# A helical minibinder against a sigma factor-like protein

The target was a sigma factor-like helix-turn-helix DNA-binding protein from Eubacterium, possibly a single domain of it. The site was a mostly helical surface where nonpolar side chains lay among polar and charged ones. The starting binder, 63 residues long, laid two helices across it.

Target sequence: MSEFDRNENVISMRGELAIVKEEIERLRNLEDRLRYHERGIPYTNIEEKRKIQNQIRETGNYREEQEKTAFLLEKSLKVIMAAIPQLSGIEKKVFYLQRYSGKSLLEISEDLGYDYGYIRRLASQAKKKAEKKRQKQA

Starting binder: MSDDDDKDFKIIVKILITLIELLVEYYRQNSSFSRERFAKKAKLMLNFFKDFAEDYKFLSEDD

The predicted pose of the binder on its target:
Amino acid sequence: MSEFDRNENVISMRGELAIVKEEIERLRNLEDRLRYHERGIPYTNIEEKRKIQNQIRETGNYREEQEKTAFLLEKSLKVIMAAIPQLSGIEKKVFYLQRYSGKSLLEISEDLGYDYGYIRRLASQAKKKAEKKRQKQA
Amino acid sequence: MSDDDDKDFKIIVKILITLIELLVEYYRQNSSFSRERFAKKAKLMLNFFKDFAEDYKFLSEDD
């Protein structure tokens, strides 16, 4: 995996989205287990009943926070990924599809309908251009 | 040529506006959300947009 060929912030957003989605599922399962336990507590045990009801509420609040984070990340990624094919110029499309959308050069050649060798050359040209310009700004 | 540049600029601006709208709504919906956690998400998205816009500039400049 080339360090320059992928944008670090996109990798971070996708990684965080995956983690948040797994956490949402874990929290749903925990809520279900807590509700099952609650049904087993006698109504006369007021203190234990209150403790587990608080746990259920806190777990649900945290799950809702995670759902809002997942929505933010998922929608942000969708907006970005939908915009890339609309950009003008084949060289820019290739650069962004590889670096931001995470597509292989073979996938890009198939999706755009161009020769793989041509797409590979365009990707190399765009990478060199961007690297040169970033060095001048450093 | 000029039309392509104008189209691309509008796309880039639309991305920025949409990301800001998403962040504002995210902030409004989170009553228990720490300012630190919001700032971290906002920084991630703004750093992404910064990279995206810089790459566009680099690829569009004559050399």

All structures and binding effects described here came from computation, and none was measured experimentally. Each mutant was built on the current lead and compared with it. Mutated residues always belong to the binder, and the partners they contact belong to the target.

## The second helix and the tail

F52M+F58L was predicted to bind much more weakly than the starting design. Both positions lay in the second helix. Phe52 had rested among Ile80, Ile84, Tyr96 and Tyr100, and methionine lost Ile84, while Leu58 kept the contacts with Ala130, Lys133 and Arg134 but no longer reached Gln137. Two rings went at once, so neither could be blamed alone.

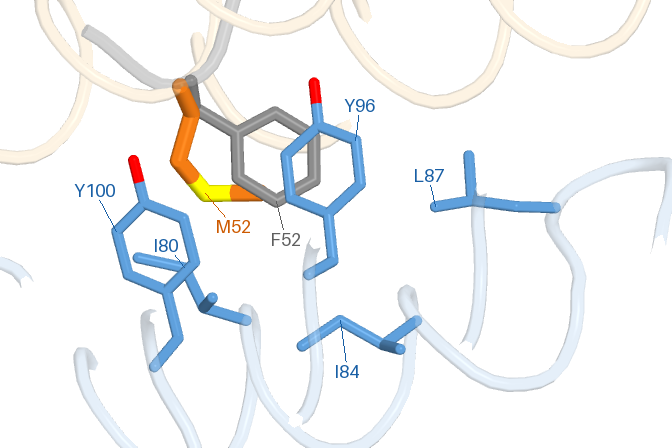
F52M near target Ile80, Ile84, Tyr96 and Tyr100, with the old side chain gray, the new one orange and target residues blue. Only one of the repeated predictions is pictured each time, with dashes for its possible hydrogen bonds; only those that persist from model to model count as bonds in the text.

N47D+F52M also gave a large predicted loss. Asp47, in the second helix, made a backbone hydrogen bond with Asn9, which asparagine had only grazed. Met52 kept Ile84 this time but lost its packing against Tyr100. The shared mutation suggested that a flexible thioether was a poor substitute for a flat ring beside the target's tyrosines.

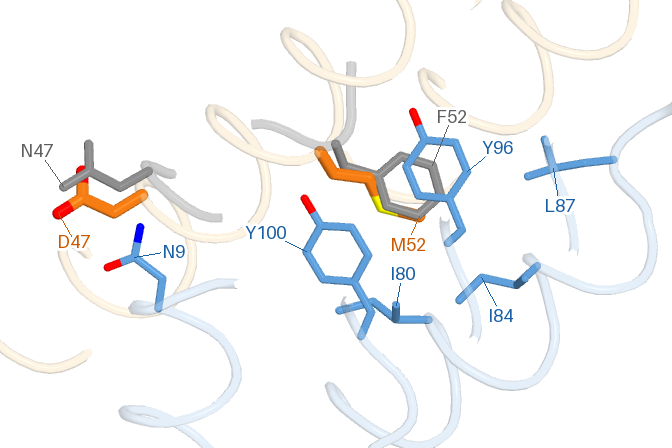
N47D and F52M with target Asn9, Ile80, Ile84, Tyr96 and Tyr100.

With L23F+E61L, predicted affinity was lower. Leu23, in the first helix, had packed against Leu72, which the bulkier phenylalanine hardly reached. In the tail, Leu61 gave up glutamate's salt bridge to Lys133 and leaned on Lys129 instead. Either the poorer packing or the missing charge could have been responsible.

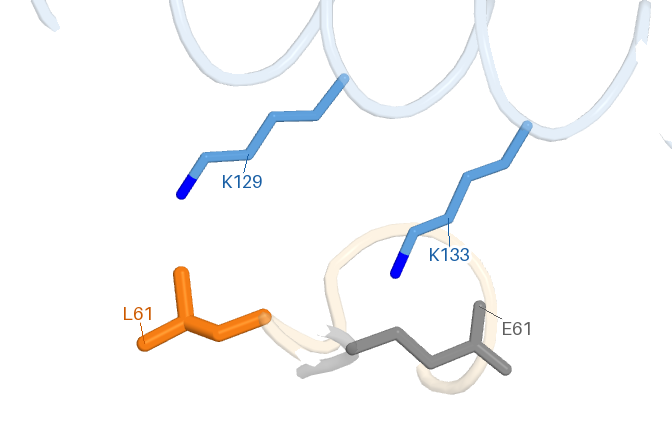
E61L beside target Lys129 and Lys133.

## Around target Glu65, Thr69 and Lys92

R37A+Y56H left predicted affinity about the same. At the start of the second helix, alanine removed the salt bridge from Arg37 to Glu65. Near its other end, His56 kept tyrosine's contacts with Lys92 and Tyr96 and added a hydrogen bond to Lys92. The salt bridge may have been worth little, or the new bond may have compensated.

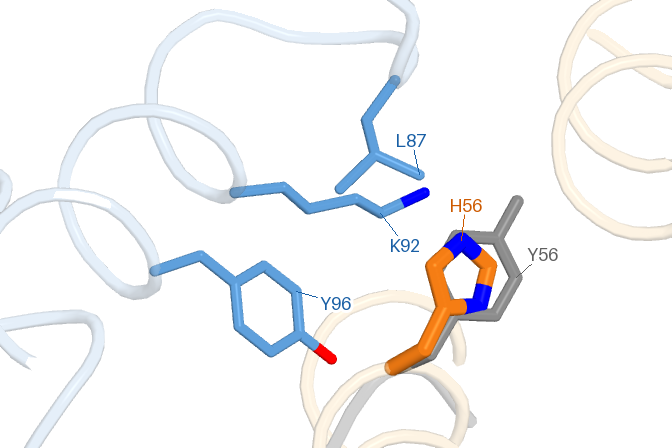
Y56H with target Leu87, Lys92 and Tyr96.

Y26H+E61M made no appreciable difference to predicted binding. His26, in the first helix, stayed against Lys68 and Leu72 but lost tyrosine's packing and hydrogen bond with Thr69. Met61 traded the salt bridge to Lys133 for a backbone hydrogen bond while still lying against it. That ion pair therefore seemed dispensable, and the starting design remained the current lead.

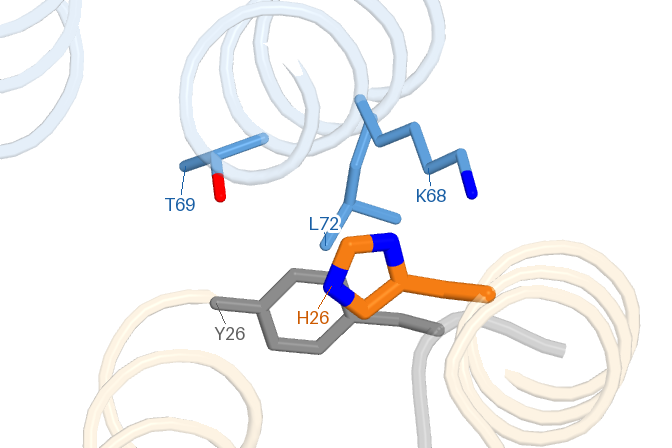
Y26H with target Lys68, Thr69 and Leu72.

## Both helices around target Ile80

L19F+D51S was predicted to bind more tightly and became the current lead. In the first helix, Leu19 had touched only Ser76, whereas phenylalanine also reached Val79 and Ile80, as did the binder's neighboring Ile15. In the second helix, Ser51 kept aspartate's hydrogen bond to Asn7, exchanged the one to Asn9 for packing, and added one to Tyr100. Greater nonpolar burial and a smaller, uncharged polar group could each have helped. The gain came even though the binder's Glu54 and Asp55 lost their salt bridges to Arg134.

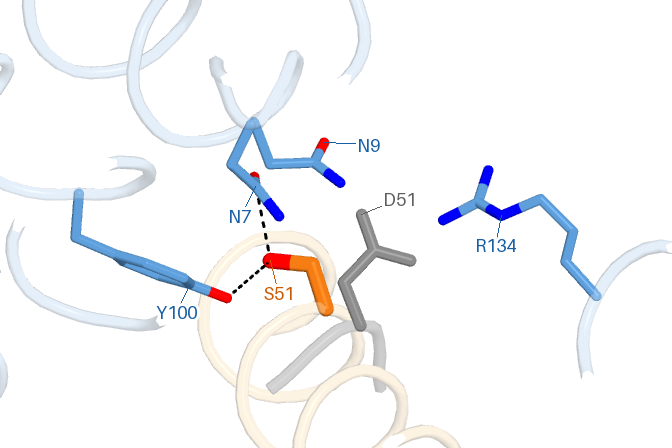
D51S among target Asn7, Asn9, Tyr100 and Arg134.

Q29S+F52Y produced a predicted loss against this lead. Ser29, at the end of the first helix, retained glutamine's contacts with Lys68, and Tyr52 retained phenylalanine's with Ile80, Tyr96 and Tyr100. These contacts did not explain the result, although an added hydroxyl might have been awkward to bury in a largely nonpolar pocket.

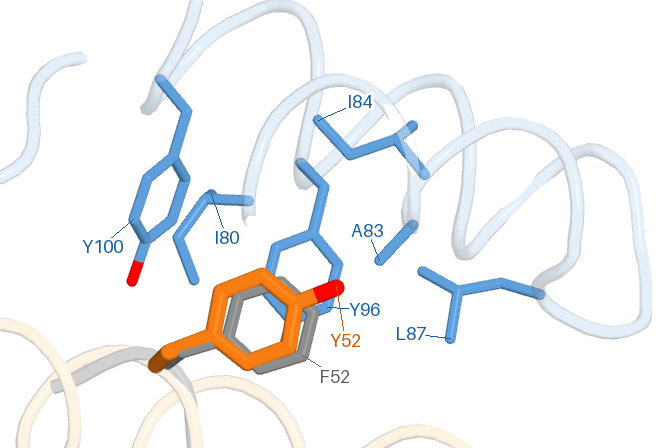
F52Y with target Ile80, Ala83, Ile84, Leu87, Tyr96 and Tyr100.

Predicted affinity was far lower for L22N+F52M. Asn22, in the first helix, stayed against Lys75 as leucine had and added a hydrogen bond to it. Met52 had the same partners as phenylalanine, but further along the helix the binder's Tyr56 lost its packing against Lys92 and Leu59 left Ala126. Methionine at 52 had again accompanied a large loss, which suggested that the shape of the ring mattered.

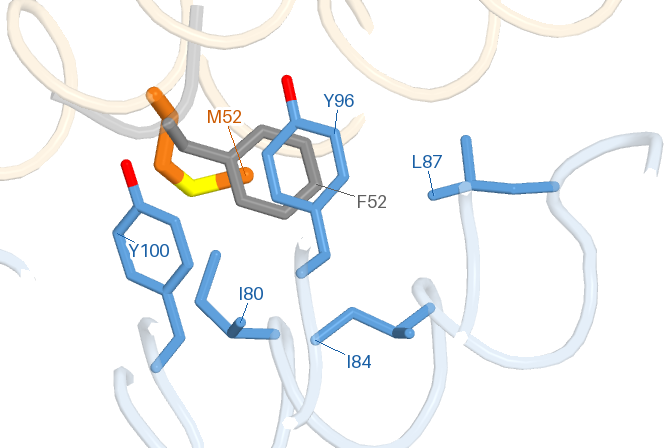
F52M surrounded by target Ile80, Ile84, Leu87, Tyr96 and Tyr100.

## The flanks of the interface

D4T+L23K brought a large predicted loss. Near the binder's N-terminus, Thr4 touched Ser88 just as aspartate had. Lys23, however, abandoned leucine's contact with Leu72 and found no stable partner. The binder shifted, pulling its Phe19 off Ser76 and Val79. A charged side chain probably suited this spot beside a leucine poorly, though it was not tested alone.

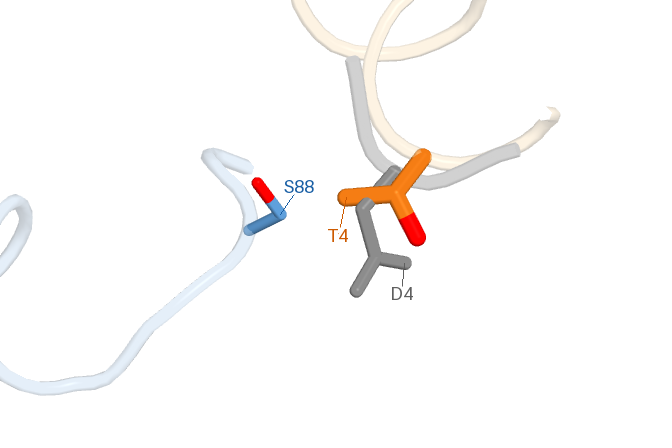
D4T next to target Ser88.

D55F+F58L was likewise predicted to bind far more weakly. Asp55, in the second helix, had made a salt bridge with Arg99 and hydrogen bonds with Asn7 and Tyr100. Phenylalanine could make none of these and simply lay against Phe95, Tyr96 and Ala130. Leu58 moved from Arg134 toward Lys129 as the binder slid into a different position. Losing the carboxylate's network seemed the likelier cause.

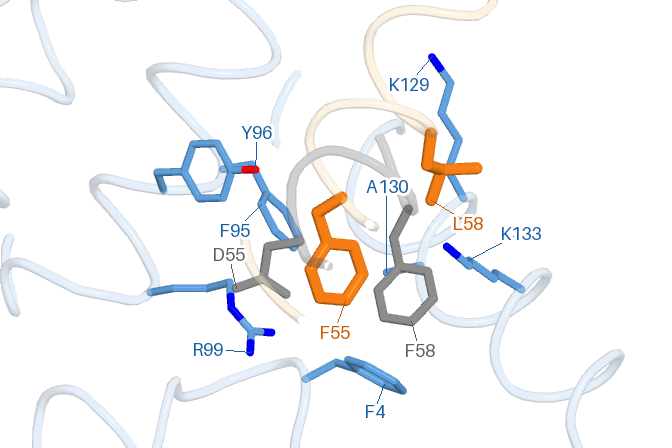
D55F and F58L with target Phe95, Tyr96, Arg99, Lys129, Ala130 and Lys133.

## Facing the target's N-terminal region

For L44N+N47Y, predicted affinity was much lower. Leu44, in the second helix, had covered Ser12, Met13 and Glu16, and the polar asparagine held none of them. Tyr47 only brushed Asn7 and Asn9, adding little to asparagine's faint contact. The binder's Phe19 again came away from Ser76 and Val79, suggesting that Leu44 had helped to seat both helices.

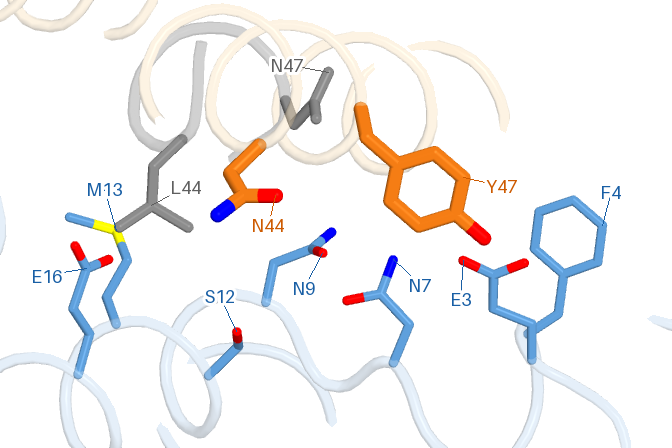
L44N and N47Y opposite target Asn7, Asn9, Ser12, Met13 and Glu16.

F48V+F58L gave a predicted gain and became the current lead, carrying Phe19 and Ser51 forward. Phe48, midway along the second helix, had touched Val10, Met13, Ser76, Leu77, Ile80 and Tyr100. Valine kept Val10, Met13 and Ile80 and picked up Asn9, while the binder's Met45 now reached Met13 and its Asn47 settled against Asn9. Perhaps the smaller side chain let the helix sit closer. Leu58 kept phenylalanine's contacts with Ala130, Lys133 and Arg134, so it seemed unlikely to have been the main cause of the earlier losses it had accompanied.

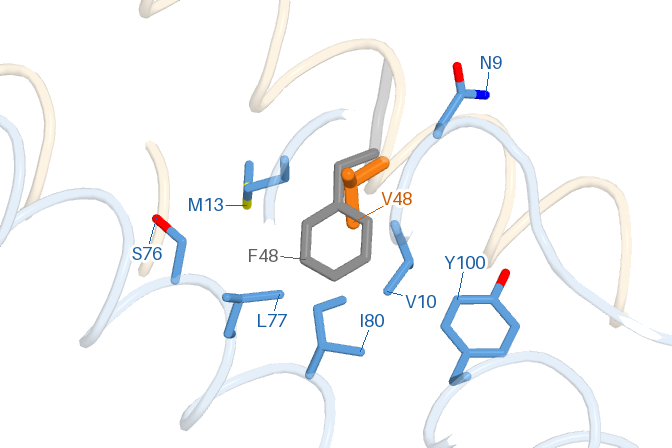
F48V among target Asn9, Val10, Met13, Ser76, Leu77, Ile80 and Tyr100.

## Near target Ser76, Val79 and the C-terminal helix

L22N+M45H was predicted to bind about as well as the current lead. Asn22 kept leucine's contact with Lys75, and His45, in the second helix, kept methionine's with Met13, Leu72 and Ser76. Both added hydrogen bonds to Ser76, perhaps just repaying the cost of burying polar groups. The tolerance of L22N here cast further suspicion on F52M in their earlier pairing.

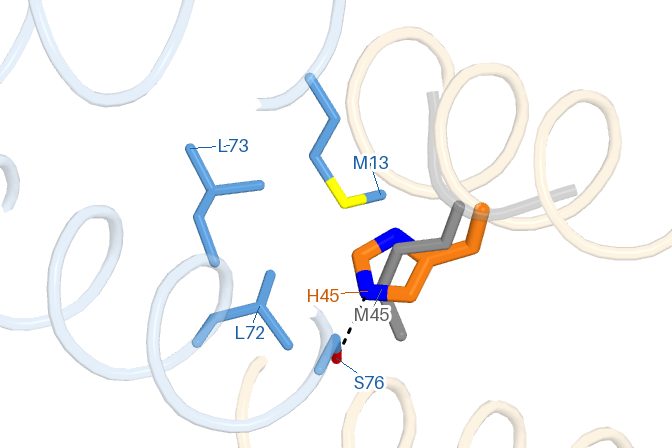
M45H with target Met13, Leu72, Leu73 and Ser76.

L58I+L59V left predicted binding essentially unchanged. At the end of the second helix, Ile58 kept Ala130 and Lys133 but lost Arg134. Val59 kept Lys92 and Phe95, lost Ala126 and gained a backbone hydrogen bond with Lys129. This end appeared to accept aliphatic side chains of differing shape.

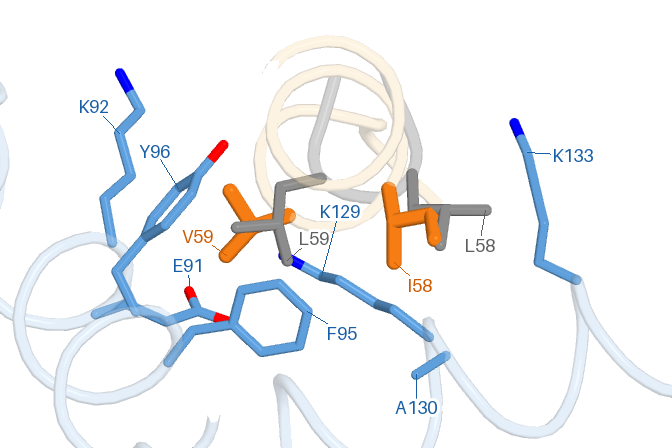
L58I and L59V near target Lys92, Phe95, Lys129, Ala130 and Lys133.

Neither a gain nor a loss was predicted for M45H+N47D. His45 again preserved methionine's packing and added a hydrogen bond to Ser76. Asp47 reproduced asparagine's packing and backbone hydrogen bond with Asn9, an arrangement apparently indifferent to the added charge.

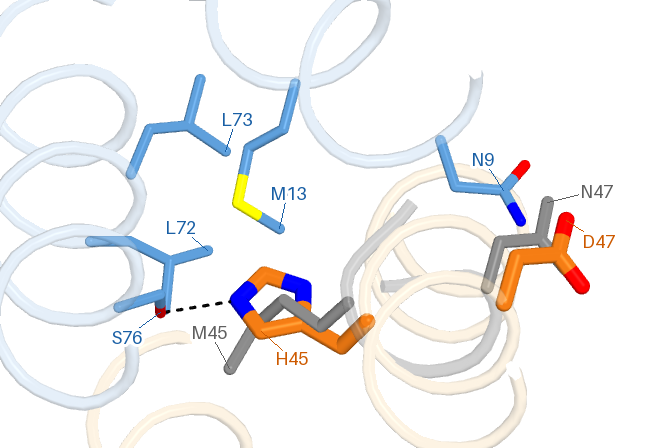
M45H and N47D with target Asn9, Met13, Leu72 and Ser76.

I15V+N47D had much the same predicted affinity as the current lead. In the first helix, the shorter Val15 kept Val79 but lost Ile80 and Ala83, possibly at little cost because the binder's Phe19 also covered Ile80. Asp47 once more behaved like asparagine, making F52M the likelier culprit when those two had been combined.

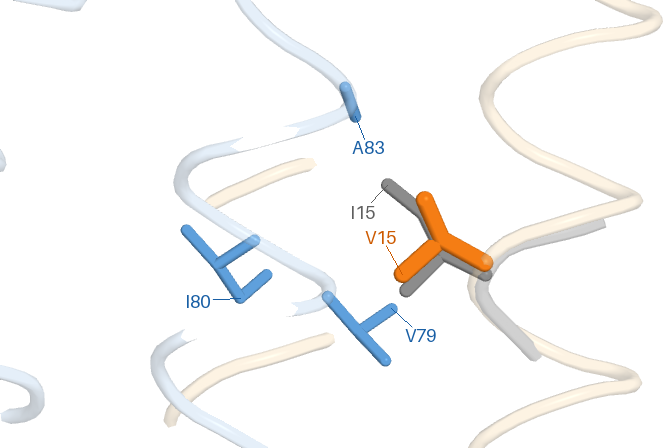
I15V opposite target Val79, Ile80 and Ala83.

## The binder's ends and the patch around target Met13

D4L+V48I was predicted to bind much more weakly. Leu4 lost aspartate's contact with Ser88. Ile48 kept only Met13, giving up valine's contacts with Asn9, Val10 and Ile80, and the binder's Met45 lifted off Met13 and Ser76. Since the larger phenylalanine had once packed extensively at 48, the trouble may have been isoleucine's particular branched shape rather than its size. A contribution from Leu4 could not be excluded.

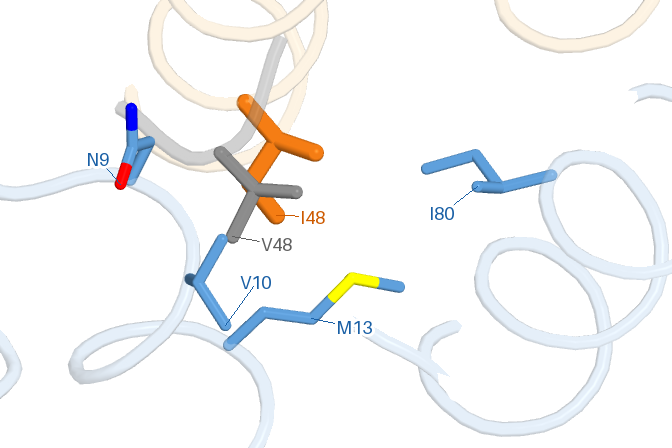
V48I with target Asn9, Val10, Met13 and Ile80.

D4Q+E61V caused no notable change in predicted affinity. Gln4 maintained aspartate's contact with Ser88. Val61 lost the salt bridge that glutamate made to Lys129 in this lead and only skimmed Lys133. Neither acidic side chain appeared essential, as might be expected near the binder's ends.

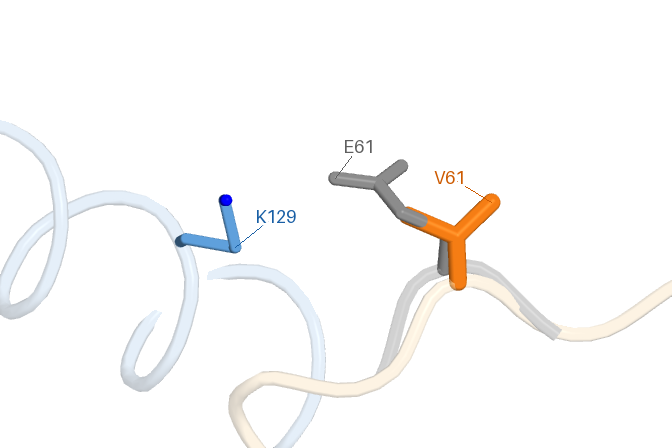
E61V near target Lys129.

## The complex as a whole

The best design overall was the F48V+F58L mutant, which differed from the start by L19F+F48V+D51S+F58L. Its predicted affinity was higher than that of the starting binder, and its interface was modelled with confidence.

Final binder: MSDDDDKDFKIIVKILITFIELLVEYYRQNSSFSRERFAKKAKLMLNVFKSFAEDYKLLSEDD

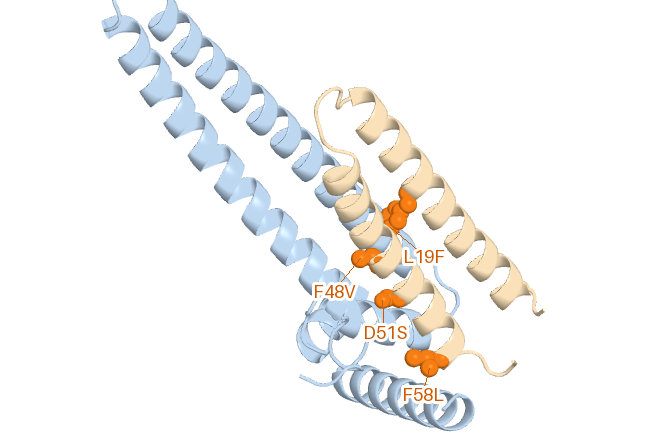
The final complex, with the target pale blue, the binder pale orange and the side chains that differ from the start shown as orange spheres.

## What the target wanted from a binder

The predictions favored a nonpolar center built around the target's Ile80. The binder's Phe52 sat best against Ile80, Tyr96 and Tyr100, with Phe19 covering Val79 and Ile80, and a compact Val48 against Val10 and Met13. Leucines at 23 and 44 appeared to support this center. Beside it, the predictions favored Asp55, paired with the target's Arg99 and Tyr100, and a small polar Ser51. Because mutations came in pairs, each of these assignments remained an inference.

The substitutions to avoid, judging from the predicted losses, were methionine or tyrosine at 52, phenylalanine or lysine at 23, asparagine at 44, phenylalanine at 55 and isoleucine at 48. Binder positions 15, 22, 26, 37, 45, 47, 56, 58, 59 and 61 were more permissive, and position 4 accepted another polar residue. Extra hydrogen bonds at 22, 45 and 56 brought no predicted gain, and peripheral salt bridges could be lost at little apparent cost. The fit of the central side chains seemed to matter most.